# Sequence changes in a 65-residue minibinder against a PilZ domain-containing protein

## The target and its site

The target was a PilZ domain-containing protein from Myxococcia; the sequence used may be one domain of a longer chain. PilZ domains are bacterial modules, many of which bind the second messenger cyclic di-GMP.

Target sequence: MPERRKTDPRAIRPEKTDRRCGDRRDSHRLPIEVEVAEGNGPFEKHQGDISIGGMFFEKPLSLPIGASVHLRFTLPGIERTLEVRGEVVEVTNVGGAFTAGTRVRFSDLDVRSELLIARYLDQNRQA

The site lay mainly on one target helix, from Val111 to Gln123, with Leu109 and Asp110 in the loop just before it. It offered a greasy strip (Val111, Leu115, Leu116, Ala118) flanked by charges of both signs: Arg112 and Arg119 were positive, Glu114 and Asp122 negative.

The starting binder was a small helical protein that used helix 1 and helix 3 against this site.

Starting binder sequence: SLWEEFKEVLREEMEEHYPWAREEIKKGNIEEVARRFRYFYNAMRKRGYSYEDIERLQREVVEEQ

This is the structural model for those sequences.
């Protein structure tokens, strides 16, 4: 053996690169059931997915781009319901190769809700 | 304040999901903890906090009485 293992915490530290995987994390999505309400209407359940920046659900709403909706969902493994607002960014009505539905971005996400979503996505990443 | 909101959440995250993190910070293994908490760091960076601010927040949580 040419030499004993030299253990130096600073030598083992990876380079302090700022965001090696940031782009991949922004595109990460997981399936989720979400309740959606338009204005003062009732919440209705839909299947969809969630990312750090927003949600998609399998119901094409009759709303313009920029319209606000209420989103209510429970992250699997967390015992609390999150209620946040979304802004419509795309509505897809044609099936084809894509599922019809509505894509929203989170428009008023408080720190706690953002971190709960982020942790959920991180803990369920297939890396 | 936003600082106190992040601190409260970090305290809860460490206790509930990363109980090992307090000990690793005490041993000076801050980099490993930072890697596991990348989502938390990204949220603070998005709000304009520097890495030095984030490391200070971690230390404050570890050193609370």
């Amino acid at each position: 053996m040419p030499e004993r293992r030299k253990t130096d915490p600073r030598a083992i530290r990876p380079e302090k690169t700022d965001r090696r995987c940031g782009d991949r994390r922004d595109s990460h999505r997981l399936p989720i059931e979400v309740e959606v309400a338009e204005g003062n209407g009732p919440f209705e359940k839909h299947q969809g997915d969630i990312s750090i920046g927003g949600m998609f659900f399998e119901k094409p709403l009759s709303l313009p781009i920029g319209a606000s909706v209420h989103l209510r969902f429970t992250l699997p493994g967390i015992e609390r319901t999150l209620e946040v607002r979304g802004e419509v960014v795309e509505v897809t009505n044609v099936g084809g190769a894509f599922t019809a539905g509505t894509r929203v971005r989170f428009s008023d996400l408080d720190v706690r809700s953002e971190l709960l979503i982020a942790r959920y996505l991180d803990q369920n990443r297939q890396a | 304040s936003l600082w106190e909101e992040f601190k409260e959440v970090l305290r809860e995250e460490m206790e509930e999901h990363y109980p090992w993190a307090r000990e690793e910070i005490k041993k000076g293994n801050i980099e490993e903890v930072a890697r596991r908490f990348r989502y938390f760091y990204n949220a603070m960076r998005k709000r304009g906090y520097s890495y030095e601010d984030i490391e200070r927040l971690q230390r404050e949580v570890v050193e609370e009485q």

In its modelled complex, the binder's Phe6, Val9, Phe40 and Ala43 gathered around the target's Leu115. Glu8 and Glu12 paired with Arg112, Glu13 paired with Arg119, and Lys46 and Arg47 paired with Glu114. Every structure here was computed and none was measured; each effect was likewise judged from how confidently a prediction model placed the interface, so whether any of these designs binds in reality is unknown.

## The outer face of helix 3 and the facing side of helix 1

Trial 1 combined two replacements on the binder's helix 3, arginine 38 to glutamate and asparagine 42 to histidine. Arg38 had sat close to the target's Arg25, two like charges side by side, and Asn42 had made no steady contact. It seems that this pair, when placed in the starting design, was inconsequential for predicted binding, and the starting design remained the best so far. In a somewhat shifted pose, Glu38 formed a salt bridge with Arg25 and His42 a hydrogen bond to the target's Asp26. The contacts do not explain why two added polar interactions brought no predicted gain.

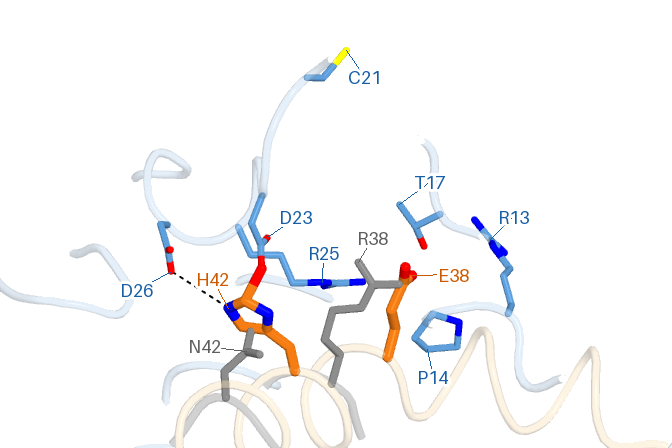
Arginine 38 to glutamate and asparagine 42 to histidine, with the old side chains in gray, the new ones in orange and target residues, including Arg25 and Asp26, in blue. Throughout, dashed lines are the polar contacts of just the one model drawn; only those that persist from model to model count as bonds in the text.

Trial 2 paired histidine 17 to asparagine, on helix 1, with glutamate 31 to leucine, at a helix 3 position that touched nothing on the target. His17 had packed against the target's Arg119 and hydrogen-bonded to it. With both replacements, the binder was predicted to bind the target just as tightly, and the best design so far was kept. Asn17 made only slight contact with Arg119, Leu31 still touched nothing, and the binder's Glu5 now lay against Val111 in a shifted pose. That new contact may have offset the weaker one at position 17.

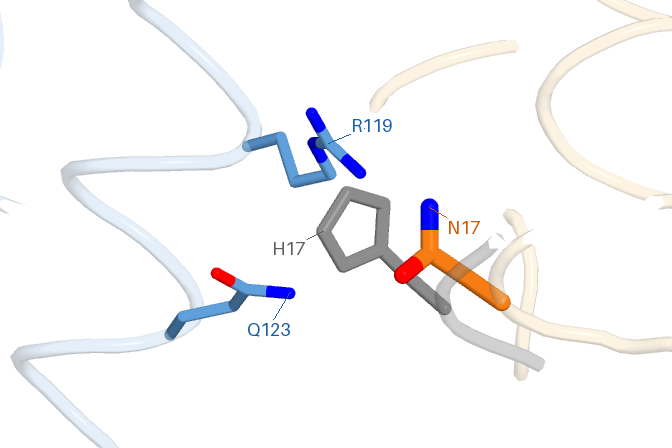
Histidine 17 to asparagine, shown near the target's Arg119 and Gln123.

Trial 3 joined glutamate 12 to valine with phenylalanine 40 to leucine. Glu12 had held a salt bridge with the target's Arg112, while Phe40 had packed against Leu115. Comment attached to this pair: it seems to hurt predicted binding, so neither replacement was carried forward. The modelled complex was too uncertain for new contacts to be read. Valine cannot pair with an arginine, which probably contributed, but the share owed to the smaller side chain at position 40 was not separated.

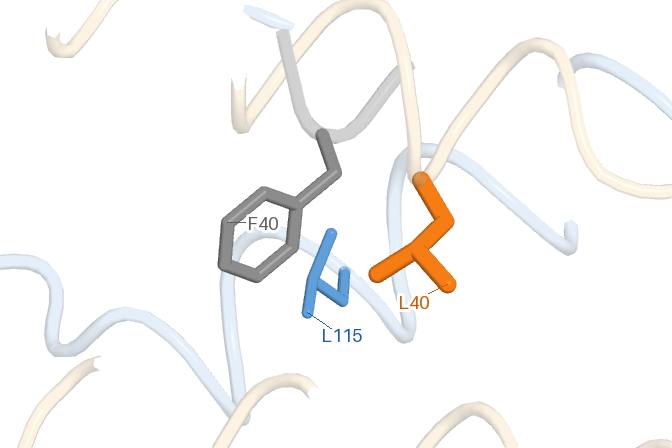
Phenylalanine 40 to leucine, shown near the target's Leu115.

Trial 4 placed lysine at position 31 in place of glutamate, and changed tyrosine 39 to tryptophan. Tyr39 had packed against Ala118, Arg119 and Asp122 of the target. It seems that these replacements, when placed in the best design so far, were inconsequential for predicted binding, and they were not adopted. Trp39 kept all three neighbours and reached Leu115 as well, Lys31 stayed clear of the target, and Glu5 packed against Val111 as the pose moved. One large aromatic ring had replaced another, which likely preserved the character of the contact.

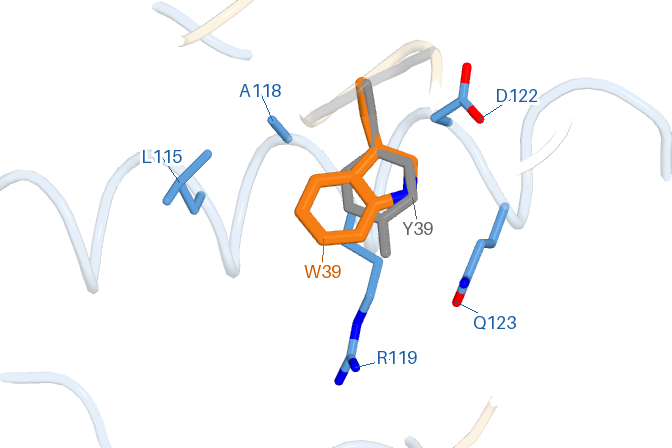
Tyrosine 39 to tryptophan, with the old binder laid onto the new pose, near the target's Leu115, Ala118, Arg119 and Asp122.

## From glutamate 12 to the aromatic pair at 39 and 40

Trial 5 tested glutamate 12 to alanine together with glutamate 31 to leucine. The first removed the partner of the target's Arg112; the second lay away from the target. With this pair, the binder was predicted to bind the target less tightly, and the best design so far stood. No dependable arrangement emerged from which to list new contacts. Leucine 31 had already been tolerated beside asparagine 17, so the lost negative charge at position 12 is the likelier cause.

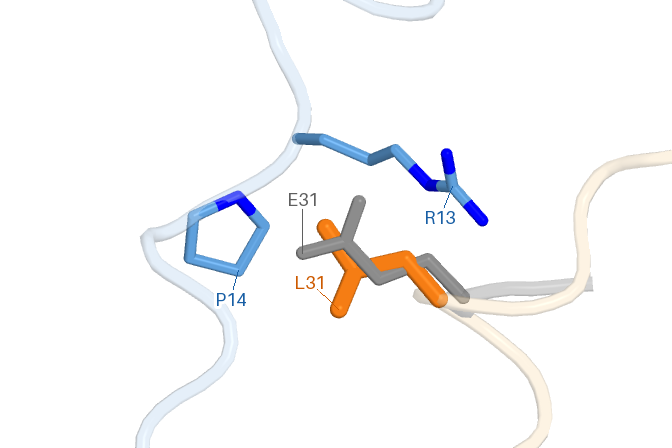
Glutamate 31 to leucine, with the variant laid onto the earlier design's pose, near the target's Arg13 and Pro14.

Trial 6 changed two neighbours on the same face of helix 3, phenylalanine 40 to tyrosine and alanine 43 to glutamate. Both original residues had packed against the target's Leu115. Comment attached to this pair: it seems to hurt predicted binding badly, and the design was set aside. The model offered no trustworthy view of the altered contacts. A likely reason is that a charged glutamate and an added hydroxyl were poorly matched to a greasy leucine, although the two effects cannot be divided.

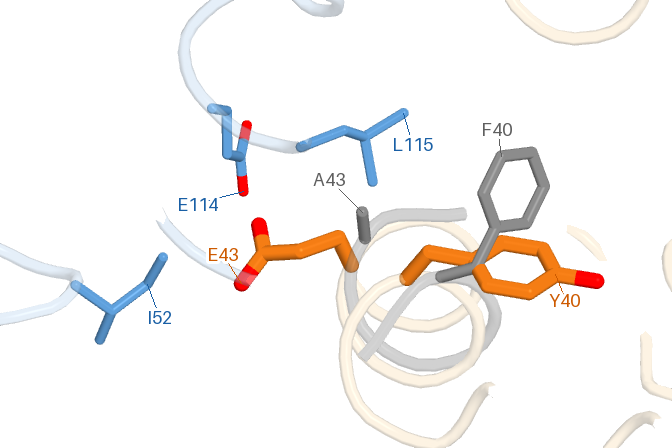
Alanine 43 to glutamate and phenylalanine 40 to tyrosine, with the variant laid onto the earlier design's pose, near the target's Ile52, Glu114 and Leu115.

Trial 7 made three replacements: glutamate 31 to tyrosine, arginine 38 to serine and phenylalanine 40 to methionine. Position 31 had been free of the target, Arg38 had stood near Arg25, and Phe40 had covered Leu115. It seems that this trio, when placed in the best design so far, was unfavorable to predicted binding, and it was dropped. The resulting pose was too doubtful to interpret. Loss of the aromatic ring at position 40 may have contributed, but three simultaneous changes leave the cause open.

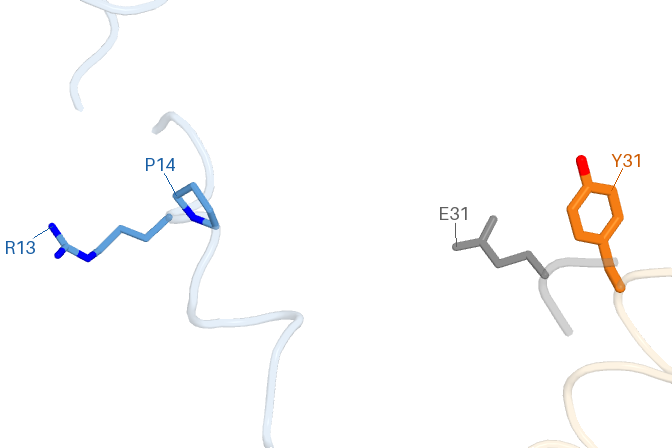
Glutamate 31 to tyrosine, shown near the target's Arg13 and Pro14.

Trial 8 introduced glutamine for glutamate 5 and glutamate for tyrosine 39. Glu5 had only grazed the target's Val111, whereas Tyr39 had rested on Ala118, Arg119 and Asp122. With these replacements, the binder was predicted to bind the target less tightly, and the earlier best was retained. New contacts could not be assigned with confidence. Glutamate lacks an aromatic surface and would carry the same charge as the nearby Asp122, a plausible reason for the drop.

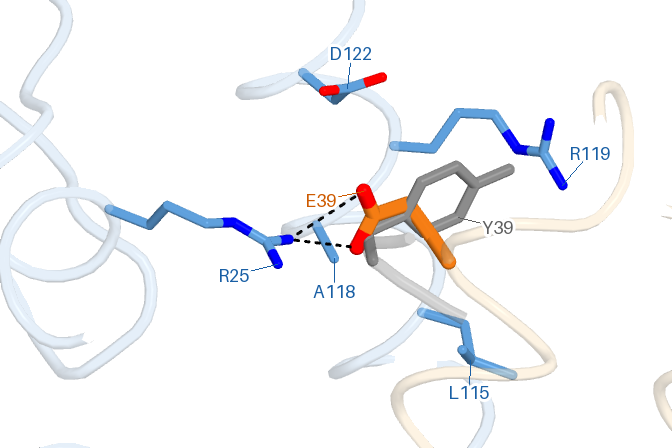
Tyrosine 39 to glutamate, shown near the target's Leu115, Ala118, Arg119 and Asp122.

Trial 9 moved away from the main contacts, with glutamate 31 to proline and tyrosine 51 to arginine, the latter on helix 4. Neither original residue had steadily touched the target. Comment attached to this pair: it seems not to matter for predicted binding, and the best design so far was unchanged. The pose shifted, yet Pro31 and Arg51 also made no steady contact, in keeping with the absence of an effect.

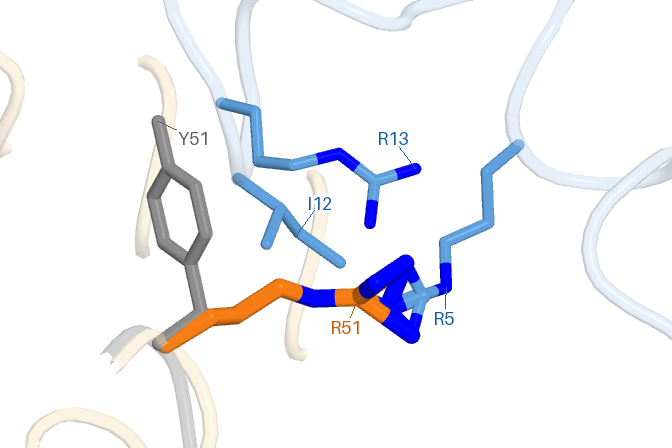
Tyrosine 51 to arginine, with the old binder laid onto the new pose, near the target's Arg5, Ile12 and Arg13.

Trial 10 combined glutamate 31 to leucine with tyrosine 39 to lysine. Position 31 was again remote from the target, and Tyr39 again supplied the packing on Ala118, Arg119 and Asp122. It seems that this pair, when placed in the best design so far, was strongly unfavorable to predicted binding, and it was not kept. The model gave no reliable placement for either new side chain. Lysine could in principle attract Asp122, but it would also bring a positive charge towards Arg119 and remove the aromatic ring.

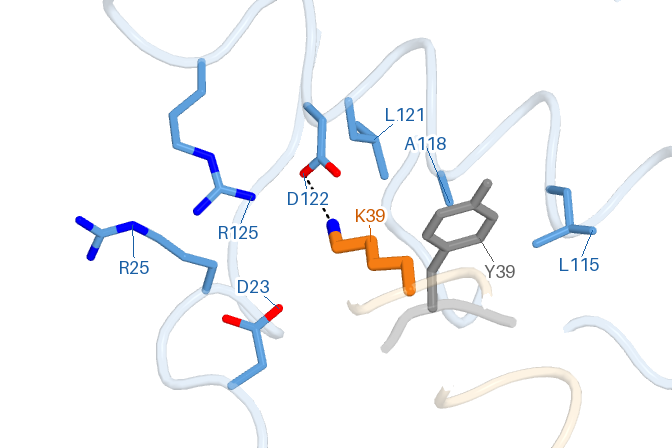
Tyrosine 39 to lysine, shown near the target's Arg25, Leu115, Ala118 and Asp122.

## Arginine 47 and its surroundings

Trial 11 replaced arginine 47 with methionine and tyrosine 51 with histidine. Arg47 had packed against the target's Val111 while forming a salt bridge with Glu114; Tyr51 had no steady partner. With both replacements, the binder was predicted to bind the target less tightly, and Arg47 stayed in the best design so far. The new contacts remained unresolved. Methionine might still cover Val111 but cannot pair with Glu114, so the missing charge is a reasonable suspect.

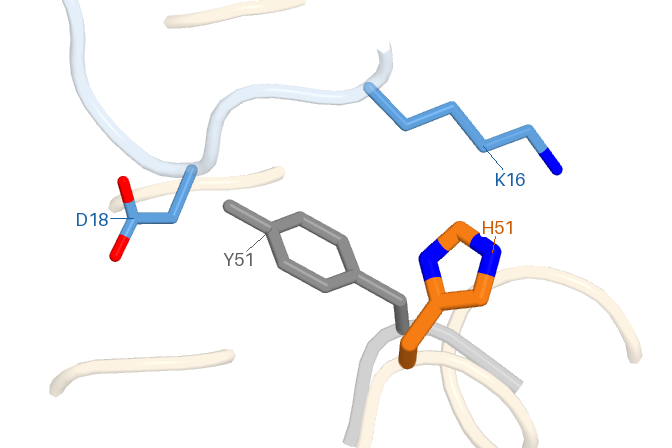
Tyrosine 51 to histidine, with the variant laid onto the earlier design's pose, near the target's Lys16 and Asp18.

Trial 12 brought together glutamate 5 to tyrosine, arginine 36 to phenylalanine and alanine 43 to glutamine. Glu5 had brushed Val111, Arg36 had touched nothing steadily, and Ala43 had packed on Leu115. Comment attached to this trio: it seems to hurt predicted binding severely, and none of it was carried forward. No arrangement was firm enough to show what the new residues did. The bulkier, polar glutamine may have suited the space beside Leu115 poorly, but the other two replacements could also have contributed.

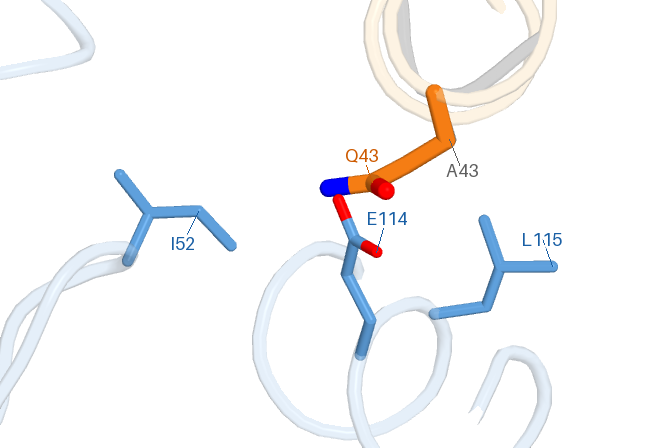
Alanine 43 to glutamine, with the variant laid onto the earlier design's pose, near the target's Ile52, Glu114 and Leu115.

Trial 13 coupled glutamate 12 to glutamine with arginine 47 to tryptophan. The original residues had formed salt bridges with the target's Arg112 and Glu114 respectively, and Arg47 had also packed on Val111. It seems that this pair, when placed in the best design so far, was unfavorable to predicted binding, so both charged residues were retained. The computed pose was again too uncertain to describe. Each replacement removed a charge that had faced its opposite, the simplest explanation, though the two losses were not tested apart.

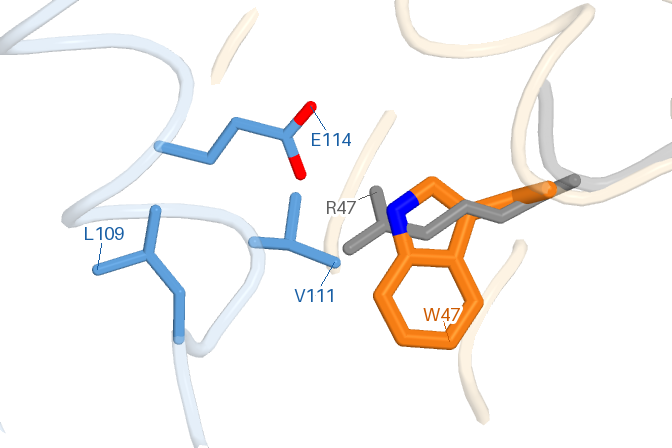
Arginine 47 to tryptophan, with the variant laid onto the earlier design's pose, near the target's Leu109, Val111 and Glu114.

Trial 14 returned lysine to position 39 in place of tyrosine, this time with asparagine 42 to alanine. Tyr39 had its usual three neighbours, Ala118, Arg119 and Asp122; Asn42 had none. With these replacements, the binder was predicted to bind the target far less tightly, and the best design so far stood. The new contacts could not be trusted. Lysine 39 had now accompanied a large predicted loss beside two different partners, which points to the missing aromatic ring more than to either companion.

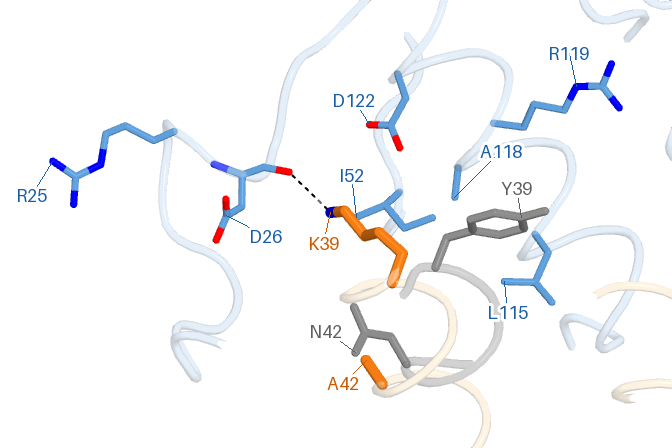
Tyrosine 39 to lysine and asparagine 42 to alanine, shown near the target's Asp26, Ala118, Arg119 and Asp122.

## Helix 1 against Leu115 and Arg119, and the binder's periphery

Trial 15 changed glutamate 13 to phenylalanine on helix 1 and glutamate 31 to proline. Glu13 had packed against the target's Arg119 and formed a salt bridge with it; Glu31 had been out of contact. Comment attached to this pair: it seems to help predicted binding, and the design became the best so far. Phe13 lay against both Leu115 and Arg119 in a shifted pose, while Pro31 touched nothing. The added greasy contact with Leu115 may have outweighed the lost salt bridge; proline 31 had made no difference beside arginine 51, but its share here was not isolated.

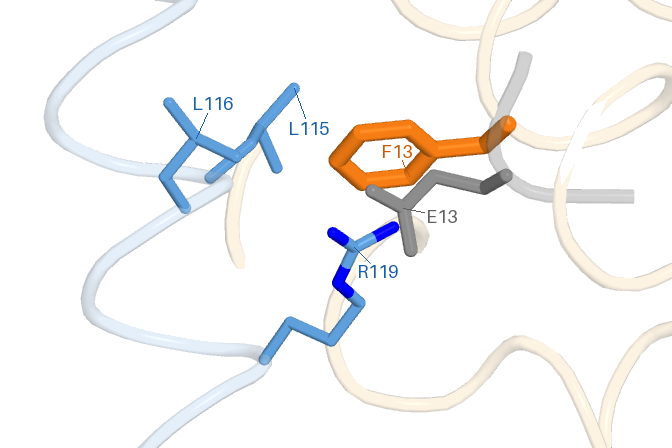
Glutamate 13 to phenylalanine, shown near the target's Leu115, Leu116 and Arg119.

Trial 16 applied glutamate 12 to alanine and histidine 17 to leucine to this new best. Glu12 had paired with the target's Arg112, and His17 had packed on and hydrogen-bonded to Arg119. It seems that this pair, when placed in the best design so far, was unfavorable to predicted binding, and the design with Phe13 was retained. The pose moved, and neither Ala12 nor Leu17 kept a steady contact. Both replacements gave up polar groups that had engaged arginines, which fits the decline.

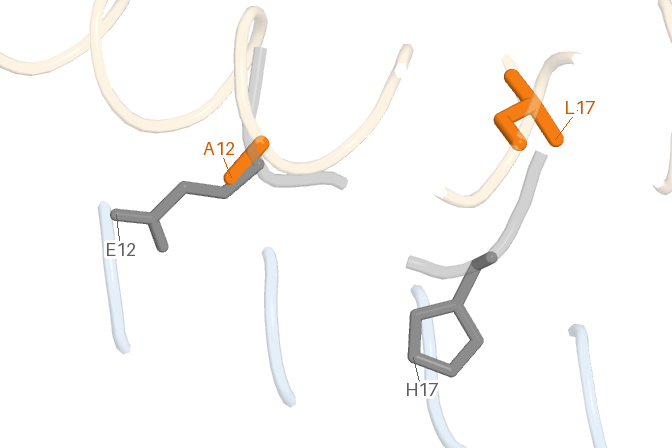
Histidine 17 to leucine and glutamate 12 to alanine, with the old binder laid onto the new pose and no target residue close enough to be drawn.

Trial 17 replaced proline 31 with lysine and arginine 38 with glutamine. In the best design so far, neither residue had a steady target contact. With this pair, the binder was predicted to bind the target more tightly, and both replacements were carried forward. Lys31 remained free, and Gln38 only skimmed the target's Pro14 and Glu15 after a shift in pose. Such faint contacts do not account for the improvement.

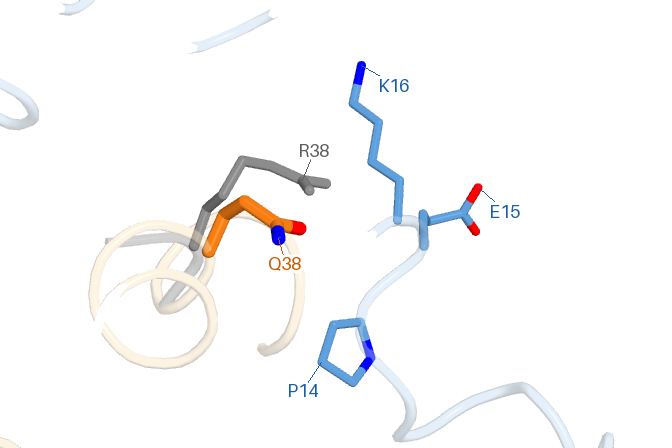
Arginine 38 to glutamine, with the old binder laid onto the new pose, near the target's Pro14, Glu15 and Lys16.

Trial 18 made three replacements: glutamate 8 to lysine, histidine 17 to valine and glutamate 55 to alanine. Glu8 no longer had a steady partner in the current best, His17 still packed on and hydrogen-bonded to the target's Arg119, and Glu55 lightly touched Arg13. Comment attached to this trio: it seems to hurt predicted binding greatly, and the previous best was kept. Lys8 and Val17 made no steady contact, and Ala55 only grazed Pro14. The binder's Met14, Ile25 and Arg35 found new neighbours in the target's Arg10, Thr7 and Arg125, but Val9 lost Arg112 and Phe13 lost Leu115 and Leu116. Losing that central packing probably mattered more than the scattered gains.

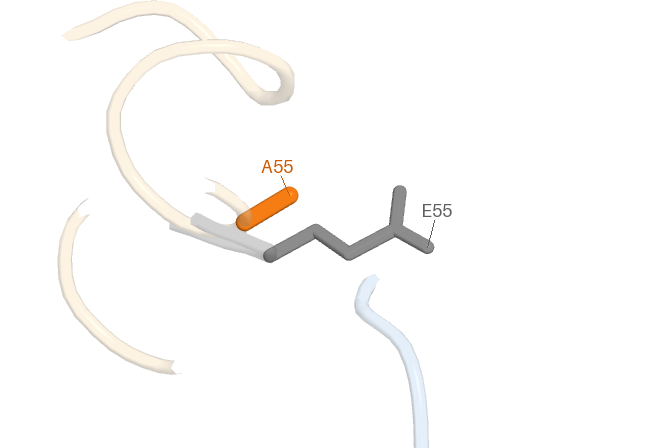
Glutamate 55 to alanine, with the old binder laid onto the new pose and no target residue close enough to be drawn.

Trial 19 combined glutamate 16 to aspartate, tyrosine 39 to tryptophan and isoleucine 54 to leucine. Glu16 had formed a salt bridge with the target's Arg80, Tyr39 had packed on Ala118, Arg119 and Asp122, and Ile54 had packed on Pro14. It seems that this trio, when placed in the best design so far, was favorable to predicted binding, and it was adopted. Asp16 and Leu54 made no steady contact, but Trp39 kept all three neighbours and added a hydrogen bond to Asp122. Binder residues Tyr18 and Ala43 gained packing on Arg119 and Leu115, while Glu5 lost Val111. The extra contacts near the centre may have outweighed those lost, though no single replacement can be credited.

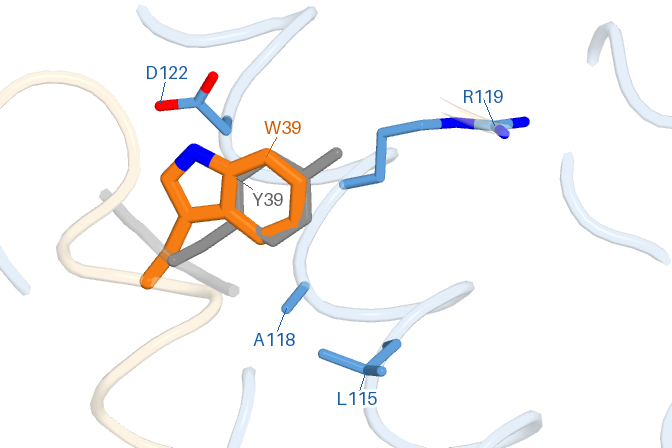
Tyrosine 39 to tryptophan, shown near the target's Leu115, Ala118, Arg119 and Asp122.

## The resulting complex

The design from trial 19 was the overall best, and it was predicted to bind far better than the starting binder. It differed from the start by phenylalanine 13, aspartate 16, lysine 31, glutamine 38, tryptophan 39 and leucine 54.

Final binder sequence: SLWEEFKEVLREFMEDHYPWAREEIKKGNIKEVARRFQWFYNAMRKRGYSYEDLERLQREVVEEQ

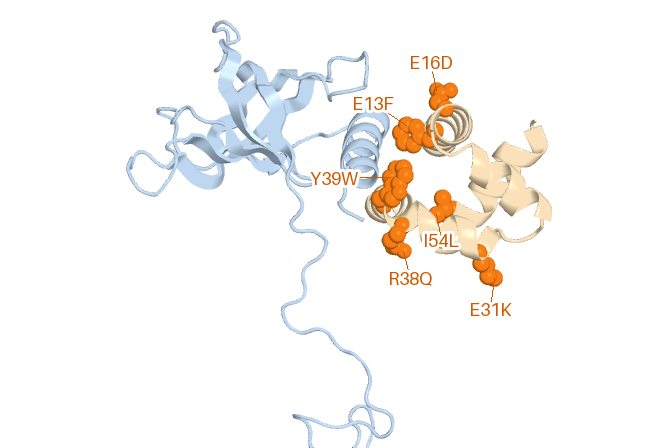
The whole final complex, with the target in pale blue, the binder in pale orange and the side chains that differ from the start as orange spheres.

## What this target wants from a binder

The predictions favored a greasy core around the target's Leu115, built from the binder's Phe6, Val9, Phe13, Phe40 and Ala43. Every design that altered Phe40 or Ala43 was predicted to be weaker, always with other changes present, so keeping phenylalanine at 40 and a small, nonpolar residue at 43 is the cautious choice. Phenylalanine at 13 arrived with a predicted gain.

Position 39 called for a large aromatic side chain beside Ala118, Arg119 and Asp122. Tyrosine and tryptophan both served, with tryptophan part of the final improvement; glutamate and especially lysine are best avoided.

Around that core, charges should answer charges. Glutamate 12 suited Arg112, and its replacement by valine, alanine or glutamine always accompanied a predicted loss. Arginine 47 suited Glu114 and Val111, and neither methionine nor tryptophan replaced it well in combination. Lysine 46 also paired with Glu114 but was never varied. At position 17, histidine engaged Arg119; asparagine was tolerated, while leucine and valine appeared only in weaker designs.

Position 31 made no steady contact and accepted leucine, lysine or proline without a predicted penalty in at least one pairing. Position 38 remains unsettled: glutamine came with a gain and glutamate with no change, but the contacts explain neither result.